# Nanobody mutations against a bacterial FeoA-like protein

The target was a bacterial ferrous iron transporter FeoA-like domain-containing protein.

Target sequence: MHRLTQARTNVNLIFVSLEGGRGAMHRLTDMGLIPGERLRVLHNSGYGPVTVLIKGAKVALGHGLAAKIIVKEE

Starting nanobody, numbered sequentially along the chain: QVKLEESGGGSVQAGGSLRLSCAASGHISSSNAMGWFRQVPGKEREGVARILSEYSSTWYADSVRDRFTISQDNAKNTVYLQMNSLKLEDTAIYYCTLRQLGSGGSSSDPDVWGQGTQVTVSS

The predicted pose of the binder on its target:
């Protein structure tokens, strides 16, 4: 398992858990990202926002939030 | 050929509690997501709660957070939904669902649905 900020690009990932409070989980839920959902990293500079594909939509996640997102390669 | 059997539905007064159970049978990967959706007739189904079996990660819809608790017994491939402080708006058909993770399926949608169990909350 990896932090989203450390995940490989362009591979299918599964969202496992969030290391964060209820507010951060609420934001992820609004974007369609709940545990078990598939996503893919499209762009990651290593220190800025992480762009992901969730349910066909491109979403930019701030680095701090992305660092709290735990994923697994599918 | 995964099968889901729900139980525990019924009628209860507002403020009361119910516990739903869902047993899965058939070939089930250890990496799966089980959970509950509900549907009020004439409306779209909505997700209620989900648990990832391998990681025990949970999710709840905002409307049920802090009132409903999902849990699992992995030895029995069974999930439970403890529903406390029930409200009139919780009246719905509740469906157990299962999704095999890593199957290469198209989307986040469940792979298998139970037949549904009615929950009715009255005043």
């Amino acid at each position: 398992m990896h932090r989203l900020t450390q995940a490989r690009t362009n591979v299918n990932l599964i969202f496992v858990s969030l290391e964060g409070g209820r507010g951060a989980m609420h934001r992820l839920t609004d974007m369609g990202l709940i545990p078990g959902e598939r996503l893919r990293v499209l762009h990651n500079s290593g220190y800025g926002p992480v762009t992901v594909l969730i349910k066909g939509a491109k979403v930019a996640l701030g680095h701090g939030l992305a660092a709290k997102i735990i994923v697994k390669e599918e | 050929q995964v099968k889901l059997e729900e139980s525990g539905g019924g009628s209860v007064q507002a403020g009361g509690s119910l516990r739903l159970s869902c047993a899965a049978s058939g070939h089930i990967s250890s990496s799966n997501a089980m959970g509950w959706f509900r549907q009020v007739p004439g409306k779209e189904r909505e997700g209620v709660a989900r648990i990832l079996s391998e990681y025990s990660s949970t999710w709840y819809a905002d409307s049920v957070r802090d009132r409903f608790t999902i849990s699992q017994d992995n030895a029995k491939n069974t999930v439970y939904l403890q529903m406390n402080s029930l409200k009139l708006e919780d009246t719905a058909i509740y469906y157990c669902t299962l999704r095999q993770l890593g199957s290469g399926g198209s989307s986040s949608d469940p792979d298998v649905w139970g037949q549904g169990t009615q929950v009715t909350v009255s005043s």

All structures and binding outcomes described here are computational predictions rather than measurements.

## Step 1: S103D

With S103D, the binder was predicted to bind the target less readily. S103, in CDR3, had only grazed target E74. Aspartate placed a negative charge near that glutamate, which probably made the approach less favorable. The starting design remained the parent.

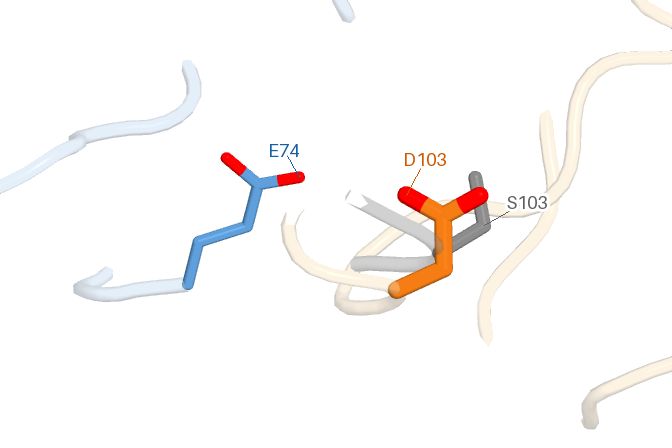
S103D near target E74, with the old side chain in gray, the new one in orange and target residues in blue. Here and below, any dashes link polar atoms that lie close in one sampled model; a bond that most other predictions lack is treated as absent in the text.

## Step 2: R50S

Following R50S, the modelled complex was less stable. In CDR2, R50 had rested against target I34 and hydrogen-bonded to the backbone of P35. Serine, apparently too short for either role, made only marginal contact with P35. Binder R99 no longer sat near the like charge of target R38, but any relief was insufficient, and the mutation was dropped.

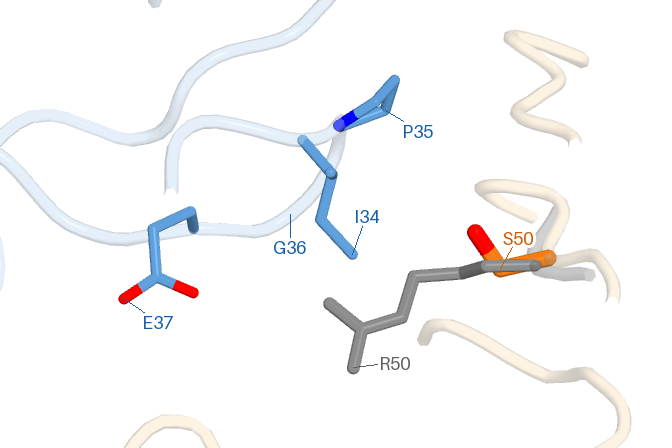
R50S with target I34, P35, G36 and E37.

## Step 3: L52M

Following L52M, predicted binding was reduced. Leucine and methionine at this CDR2 position both packed against target V16, P35 and G36, so the contacts did not explain the difference. Branched leucine may suit this shallow patch better than a more flexible chain. L52 was retained.

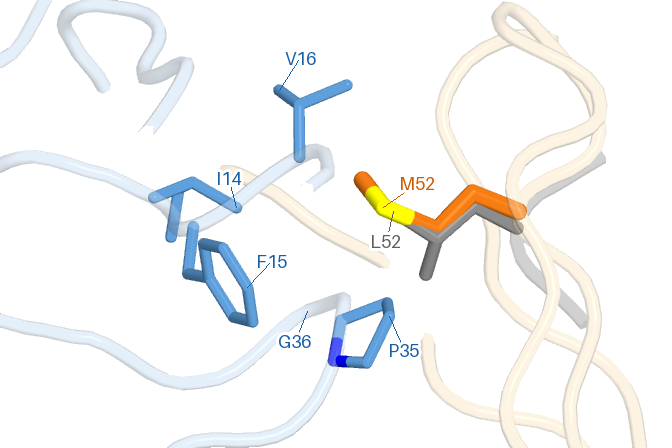
L52M with target I14, F15, V16, P35 and G36.

## Step 4: G105D

After G105D, the binder was expected to bind more weakly. This CDR3 residue kept its backbone hydrogen bond to target R38, but the new carboxylate formed no salt bridge there. Binder W59 gained contact with target M25, while binder G102 lost its backbone hydrogen bond to target E74. Replacing glycine may have restricted the loop, and the parent was unchanged.

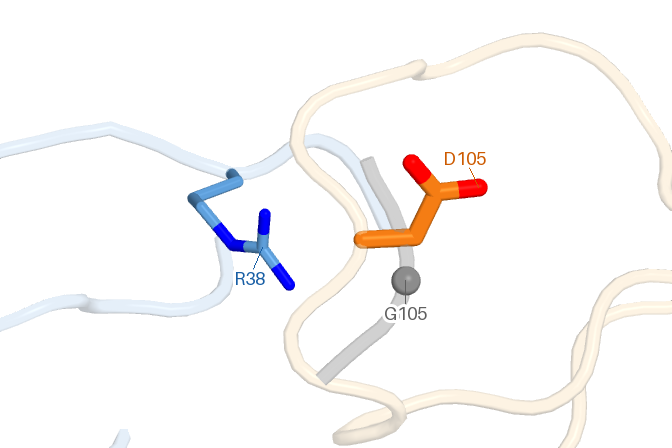
G105D beside target R38.

## Step 5: S31F

With S31F, the binder was predicted to bind more readily. S31, in CDR1, had made no lasting contact, whereas phenylalanine packed against target I14, a nonpolar strand residue. CDR3 also engaged further: L101 reached I14, R99 formed a salt bridge with target E37, and the G104 backbone hydrogen-bonded to target E74. The ring plausibly completed a hydrophobic cluster around I14. This variant became the parent.

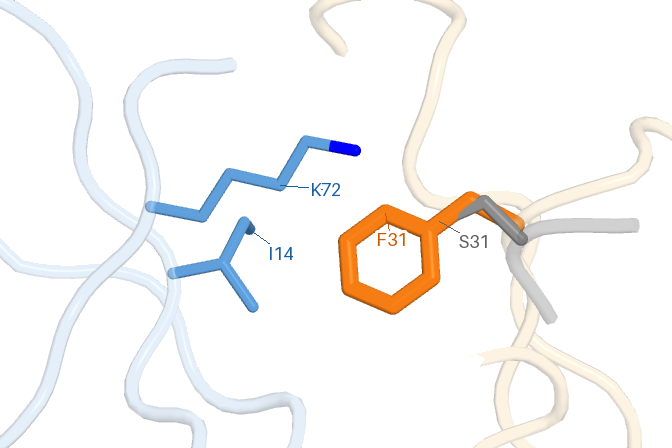
S31F with target I14 and K72.

## Step 6: L101E

Following L101E, the predicted complex was much less stable. L101, in CDR3, had lain against target I14 and G36. The glutamate variant could not be placed reliably, so its contacts were unknown. Losing a hydrophobic side chain on this nonpolar patch was a likely cause, and the mutation was discarded.

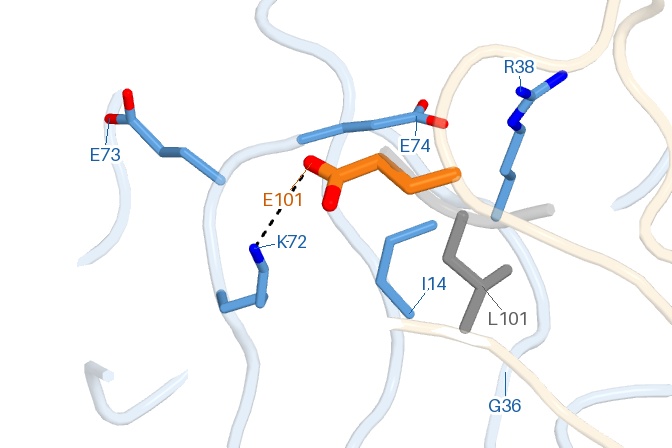
L101E with target I14, G36, R38, K72, E73 and E74.

## Step 7: L101Q

Following L101Q, computed binding was greatly reduced. Glutamine left target I14 and G36 and lay against E74 instead. Binder S107 and S108 gained hydrogen bonds around target E37 and R38, but CDR2 lost the R50 salt bridge to E37 and the polar links from E54 and Y55 to target K72. Since neutral glutamine also fared badly, the position seemed to need hydrophobic character, not merely an absence of charge. L101 stayed.

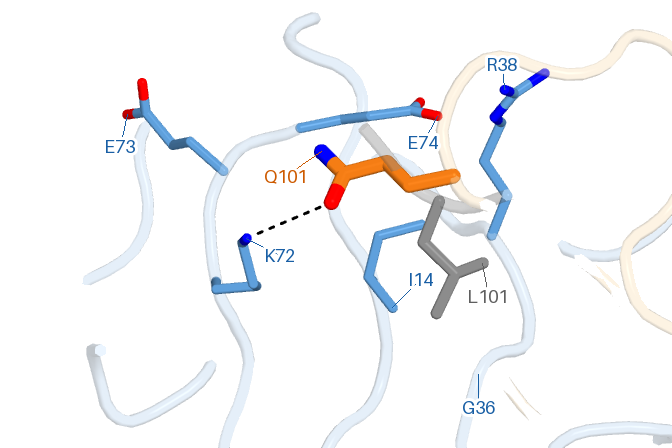
L101Q with target I14, G36, R38, K72, E73 and E74.

## Step 8: R50Y

After R50Y, the binder was predicted to bind far more weakly. Tyrosine preserved the packing on target I34 but lost arginine's hydrogen bond to the P35 backbone and its salt bridge with E37. Binder L101 also came away from target I14. Together with R50S, this suggested that the long, positively charged hydrogen-bond donor mattered more than bulk alone. R50 was kept.

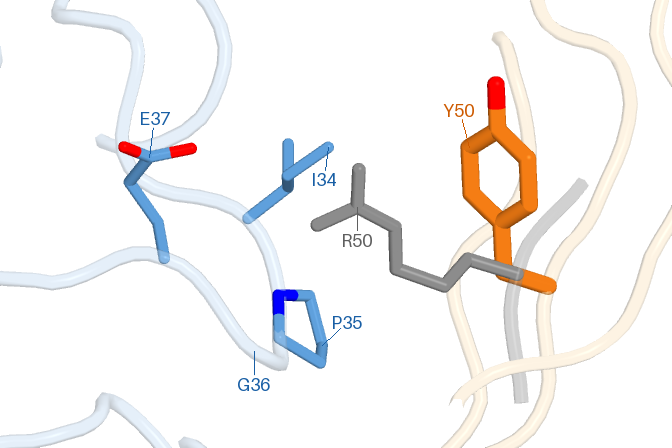
R50Y with target I34, P35, G36 and E37.

## Step 9: S107D

With S107D, the binder was expected to bind more readily. The backbone of S107, in CDR3, had hydrogen-bonded to target R38, whereas D107 had no persistent partner. Binder E54 and Y55 also lost their salt bridge and hydrogen bond to target K72. These changes did not account for the gain, although an effect on loop shape or long-range electrostatics was possible. S107D joined S31F in the parent.

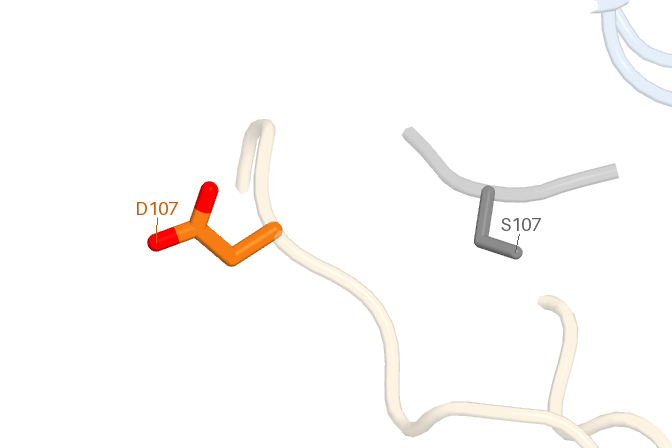
S107D, with the old binder superposed on the new pose and no target residue near enough to draw.

## Step 10: D109G

Following D109G, the modelled complex was less stable. Neither residue at this CDR3 position held a consistent contact with the target. Elsewhere, binder E54 regained its salt bridge to target K72, and binder W59 lost contact with target M25. The cause was unclear, though glycine may have loosened the loop. The mutation was not adopted.

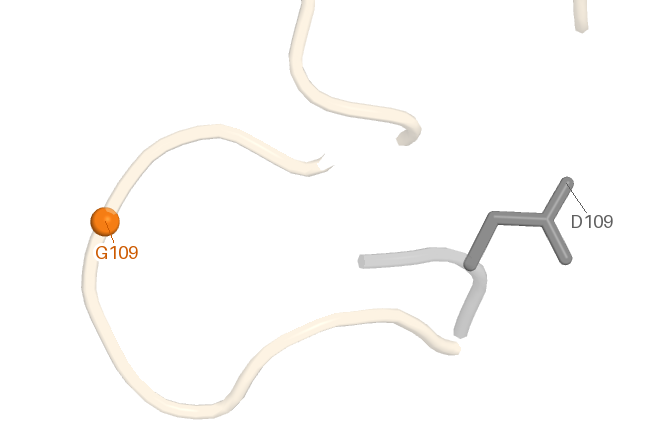
D109G, with the old binder superposed on the new pose and no target residue near enough to draw.

## Step 11: W59S

Following W59S, predicted binding was sharply reduced. W59, in CDR2, had spanned target M25 and T29 on a helix and I34 and P35 on the following loop, and had hydrogen-bonded to T29. The serine variant yielded no dependable binding mode. Tryptophan combines a broad nonpolar face with a hydrogen-bond donor, and its removal probably cost the binder an anchor. W59 was retained.

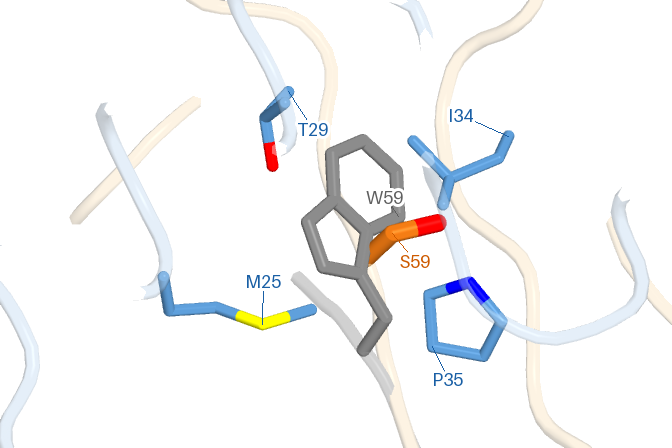
W59S with target M25, T29, I34 and P35.

## Step 12: F31D

After F31D, the binder was predicted to bind more weakly. The CDR1 phenylalanine had packed against target I14 and K72. Aspartate formed a salt bridge with K72 but left I14. Binder L52 gained contact with target G36, while binder R50 lost its interactions with target I34, P35 and E37. The new ion pair apparently could not offset these losses, and F31 stayed.

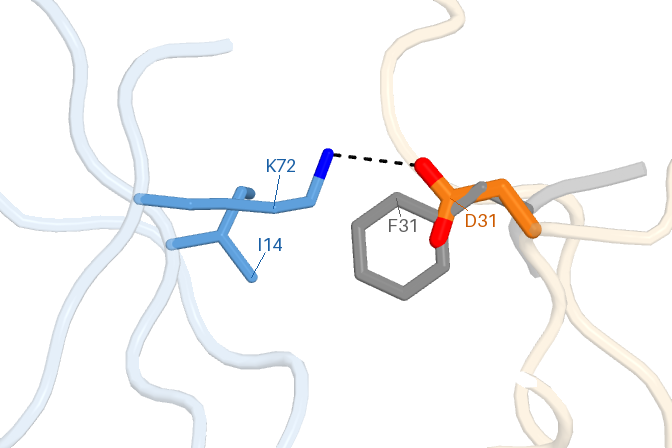
F31D with target I14 and K72.

## Step 13: S106D

With S106D, the binder was expected to bind less readily. S106, in CDR3, had brushed target N12. Aspartate instead brushed R38, without forming a salt bridge, and binder Y55 recovered its hydrogen bond to target K72. The contacts offered no clear reason for the decline. The parent was unchanged.

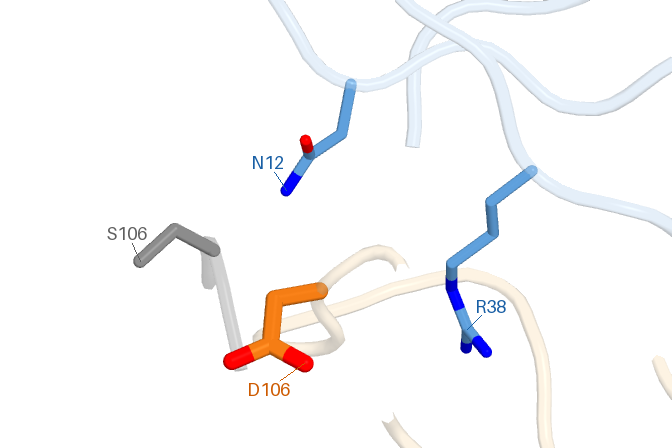
S106D with target N12 and R38, the old binder superposed on the new pose.

## Step 14: G102Q

Following G102Q, the computed complex was much less stable. G102, in CDR3, had lightly touched target E74, and glutamine found no stable partner. Binder L101 gained packing on target G36 and binder S106 a backbone hydrogen bond to target R38, but binder R99 lost its hydrogen bond to the G36 backbone. Glycine may permit a loop conformation that a larger residue disturbs, and it was kept.

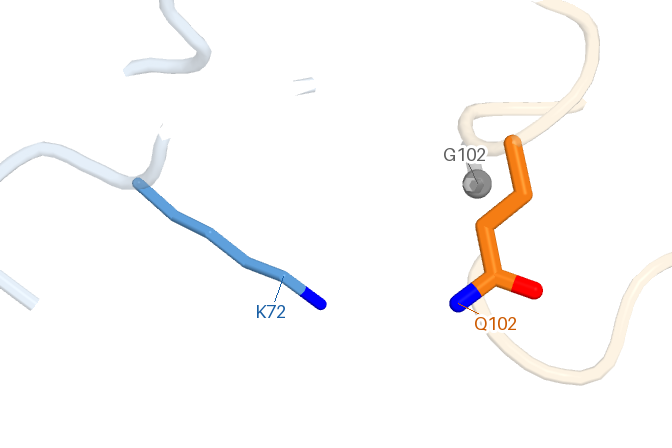
G102Q with target K72.

## Step 15: F31Y

Following F31Y, predicted binding was greatly reduced. Tyrosine added only a hydroxyl to the CDR1 ring that had packed on target I14 and K72, yet no reliable pose emerged. The site may lack room or a partner for that polar group, although this could not be checked without a pose. The mutation was rejected.

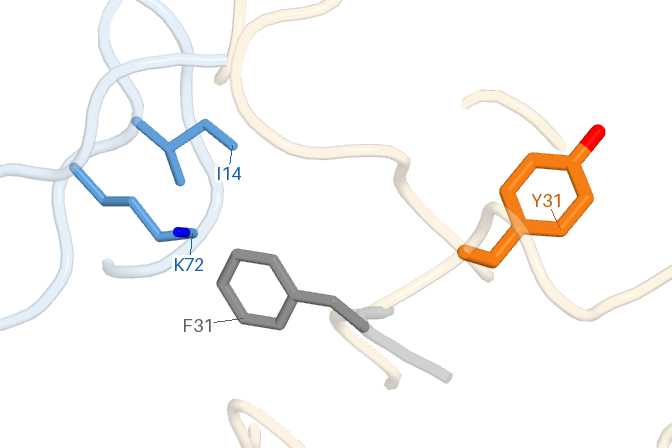
F31Y with target I14 and K72, the variant superposed on the parent's pose.

## Step 16: Q100V

After Q100V, the binder was predicted to bind far more weakly. The backbone of Q100, in CDR3, had hydrogen-bonded to target R38, whereas valine made no lasting contact. Binder R99 lost its bond to the target G36 backbone, and binder W59 left target M25. New salt bridges from binder E54 and D107 to target K72 and R38, respectively, did not compensate, nor did binder L101 packing on G36. Beta-branched valine may have reshaped the loop. Q100 was retained.

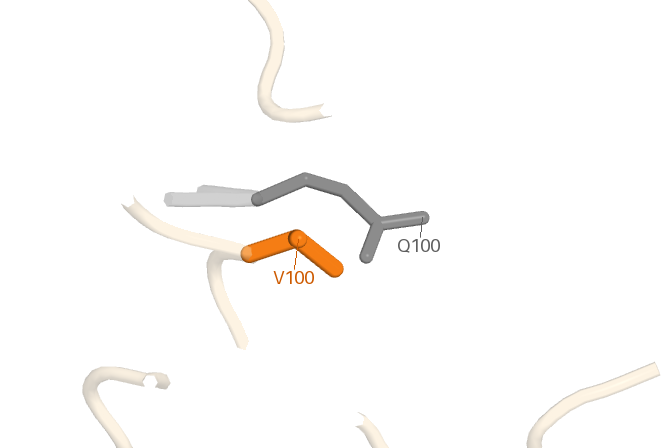
Q100V, with no target residue near enough to draw.

## Step 17: F31M

With F31M, the binder was expected to bind much less readily. Methionine lost the CDR1 ring's packing on target I14 and only skimmed K72. Polar links from binder E54 and Y55 to K72, and from the binder S106 backbone to target R38, did not make up for it. Alongside the serine, aspartate and tyrosine results, this suggested a preference for a flat, wholly nonpolar ring. F31 remained.

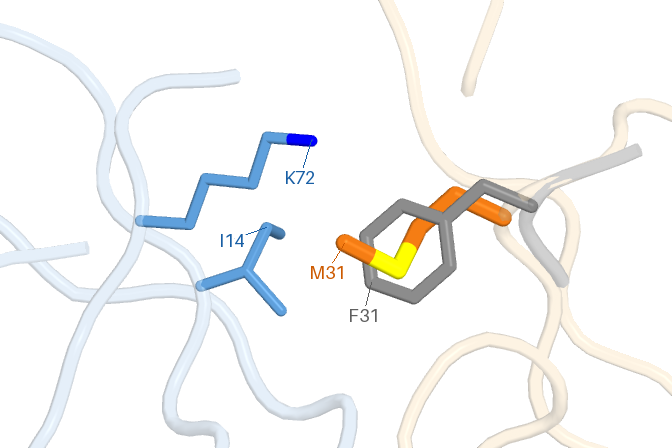
F31M with target I14 and K72.

## Step 18: S57I

Following S57I, the predicted complex was less stable. S57, in CDR2, had hydrogen-bonded to the backbone of target V16. Isoleucine exchanged that bond for packing on V16, S17 and P35, and binder E54 gained a salt bridge to target K72. The backbone at this strand edge seemed better served by a small polar partner than by added hydrophobic bulk. The mutation was dropped.

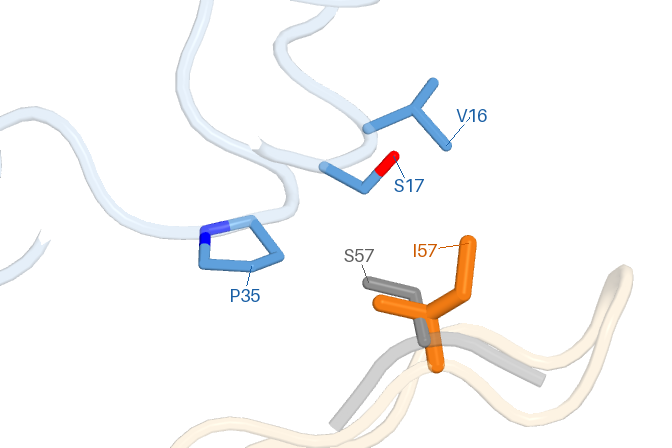
S57I with target V16, S17 and P35.

## Step 19: P110K

Following P110K, predicted binding was enhanced. Neither proline nor lysine at this CDR3 position contacted the target consistently, so no direct interaction explained the gain. Removing proline's backbone constraint, or adding a positive charge, may have helped the loop indirectly. The mutation was carried forward.

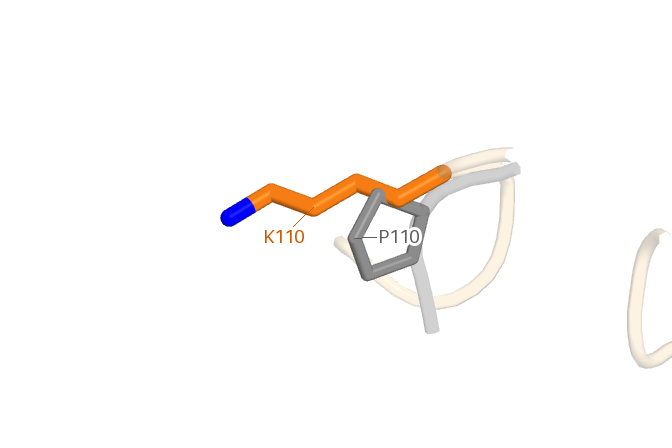
P110K, with no target residue near enough to draw.

## The final design

The best design combined S31F, S107D and P110K. It was predicted to bind far better than the starting nanobody, and its interface was modelled with confidence.

Final sequence: QVKLEESGGGSVQAGGSLRLSCAASGHISSFNAMGWFRQVPGKEREGVARILSEYSSTWYADSVRDRFTISQDNAKNTVYLQMNSLKLEDTAIYYCTLRQLGSGGSDSDKDVWGQGTQVTVSS

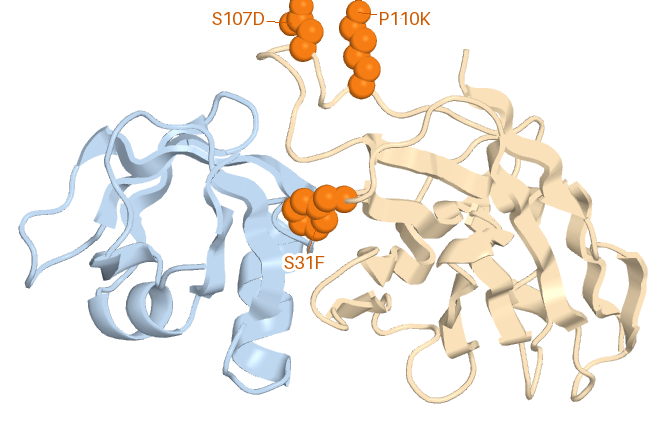
The final complex, with the target in pale blue, the binder in pale orange and side chains that differ from the start as orange spheres.

## What the target wants from a binder

The predictions favored nonpolar cover for two target patches. Around I14, they preferred phenylalanine at binder position 31, which also lay against K72, and leucine at 101. Across M25, T29, I34 and P35, they preferred tryptophan at 59. Between these patches, binder L52 covered V16 and P35, and binder Y55, which was never varied, lay against M1, V16 and K72.

The favored polar contacts were specific. Arginine at binder position 50 reached both the target P35 backbone and E37, and serine at 57 satisfied the V16 backbone. The final model also paired binder R99 with target G36 and E37, binder D62 with H26, and binder S108 and D109 with R38. Within CDR3, the predictions preferred to keep Q100, G102, G105 and D109, and favored aspartate at 107 and lysine at 110 for reasons the contacts left open.

The predictions disfavored polar replacements at binder positions 31 and 101, shrinking R50 or W59, swapping leucine for methionine at 52, and placing aspartate at 103, 105 or 106. Extra salt bridges to target K72 or R38 did not rescue variants that lost other contacts, so the modelled interface was best served by preserving its hydrophobic packing and its hydrogen bonds to the target backbone.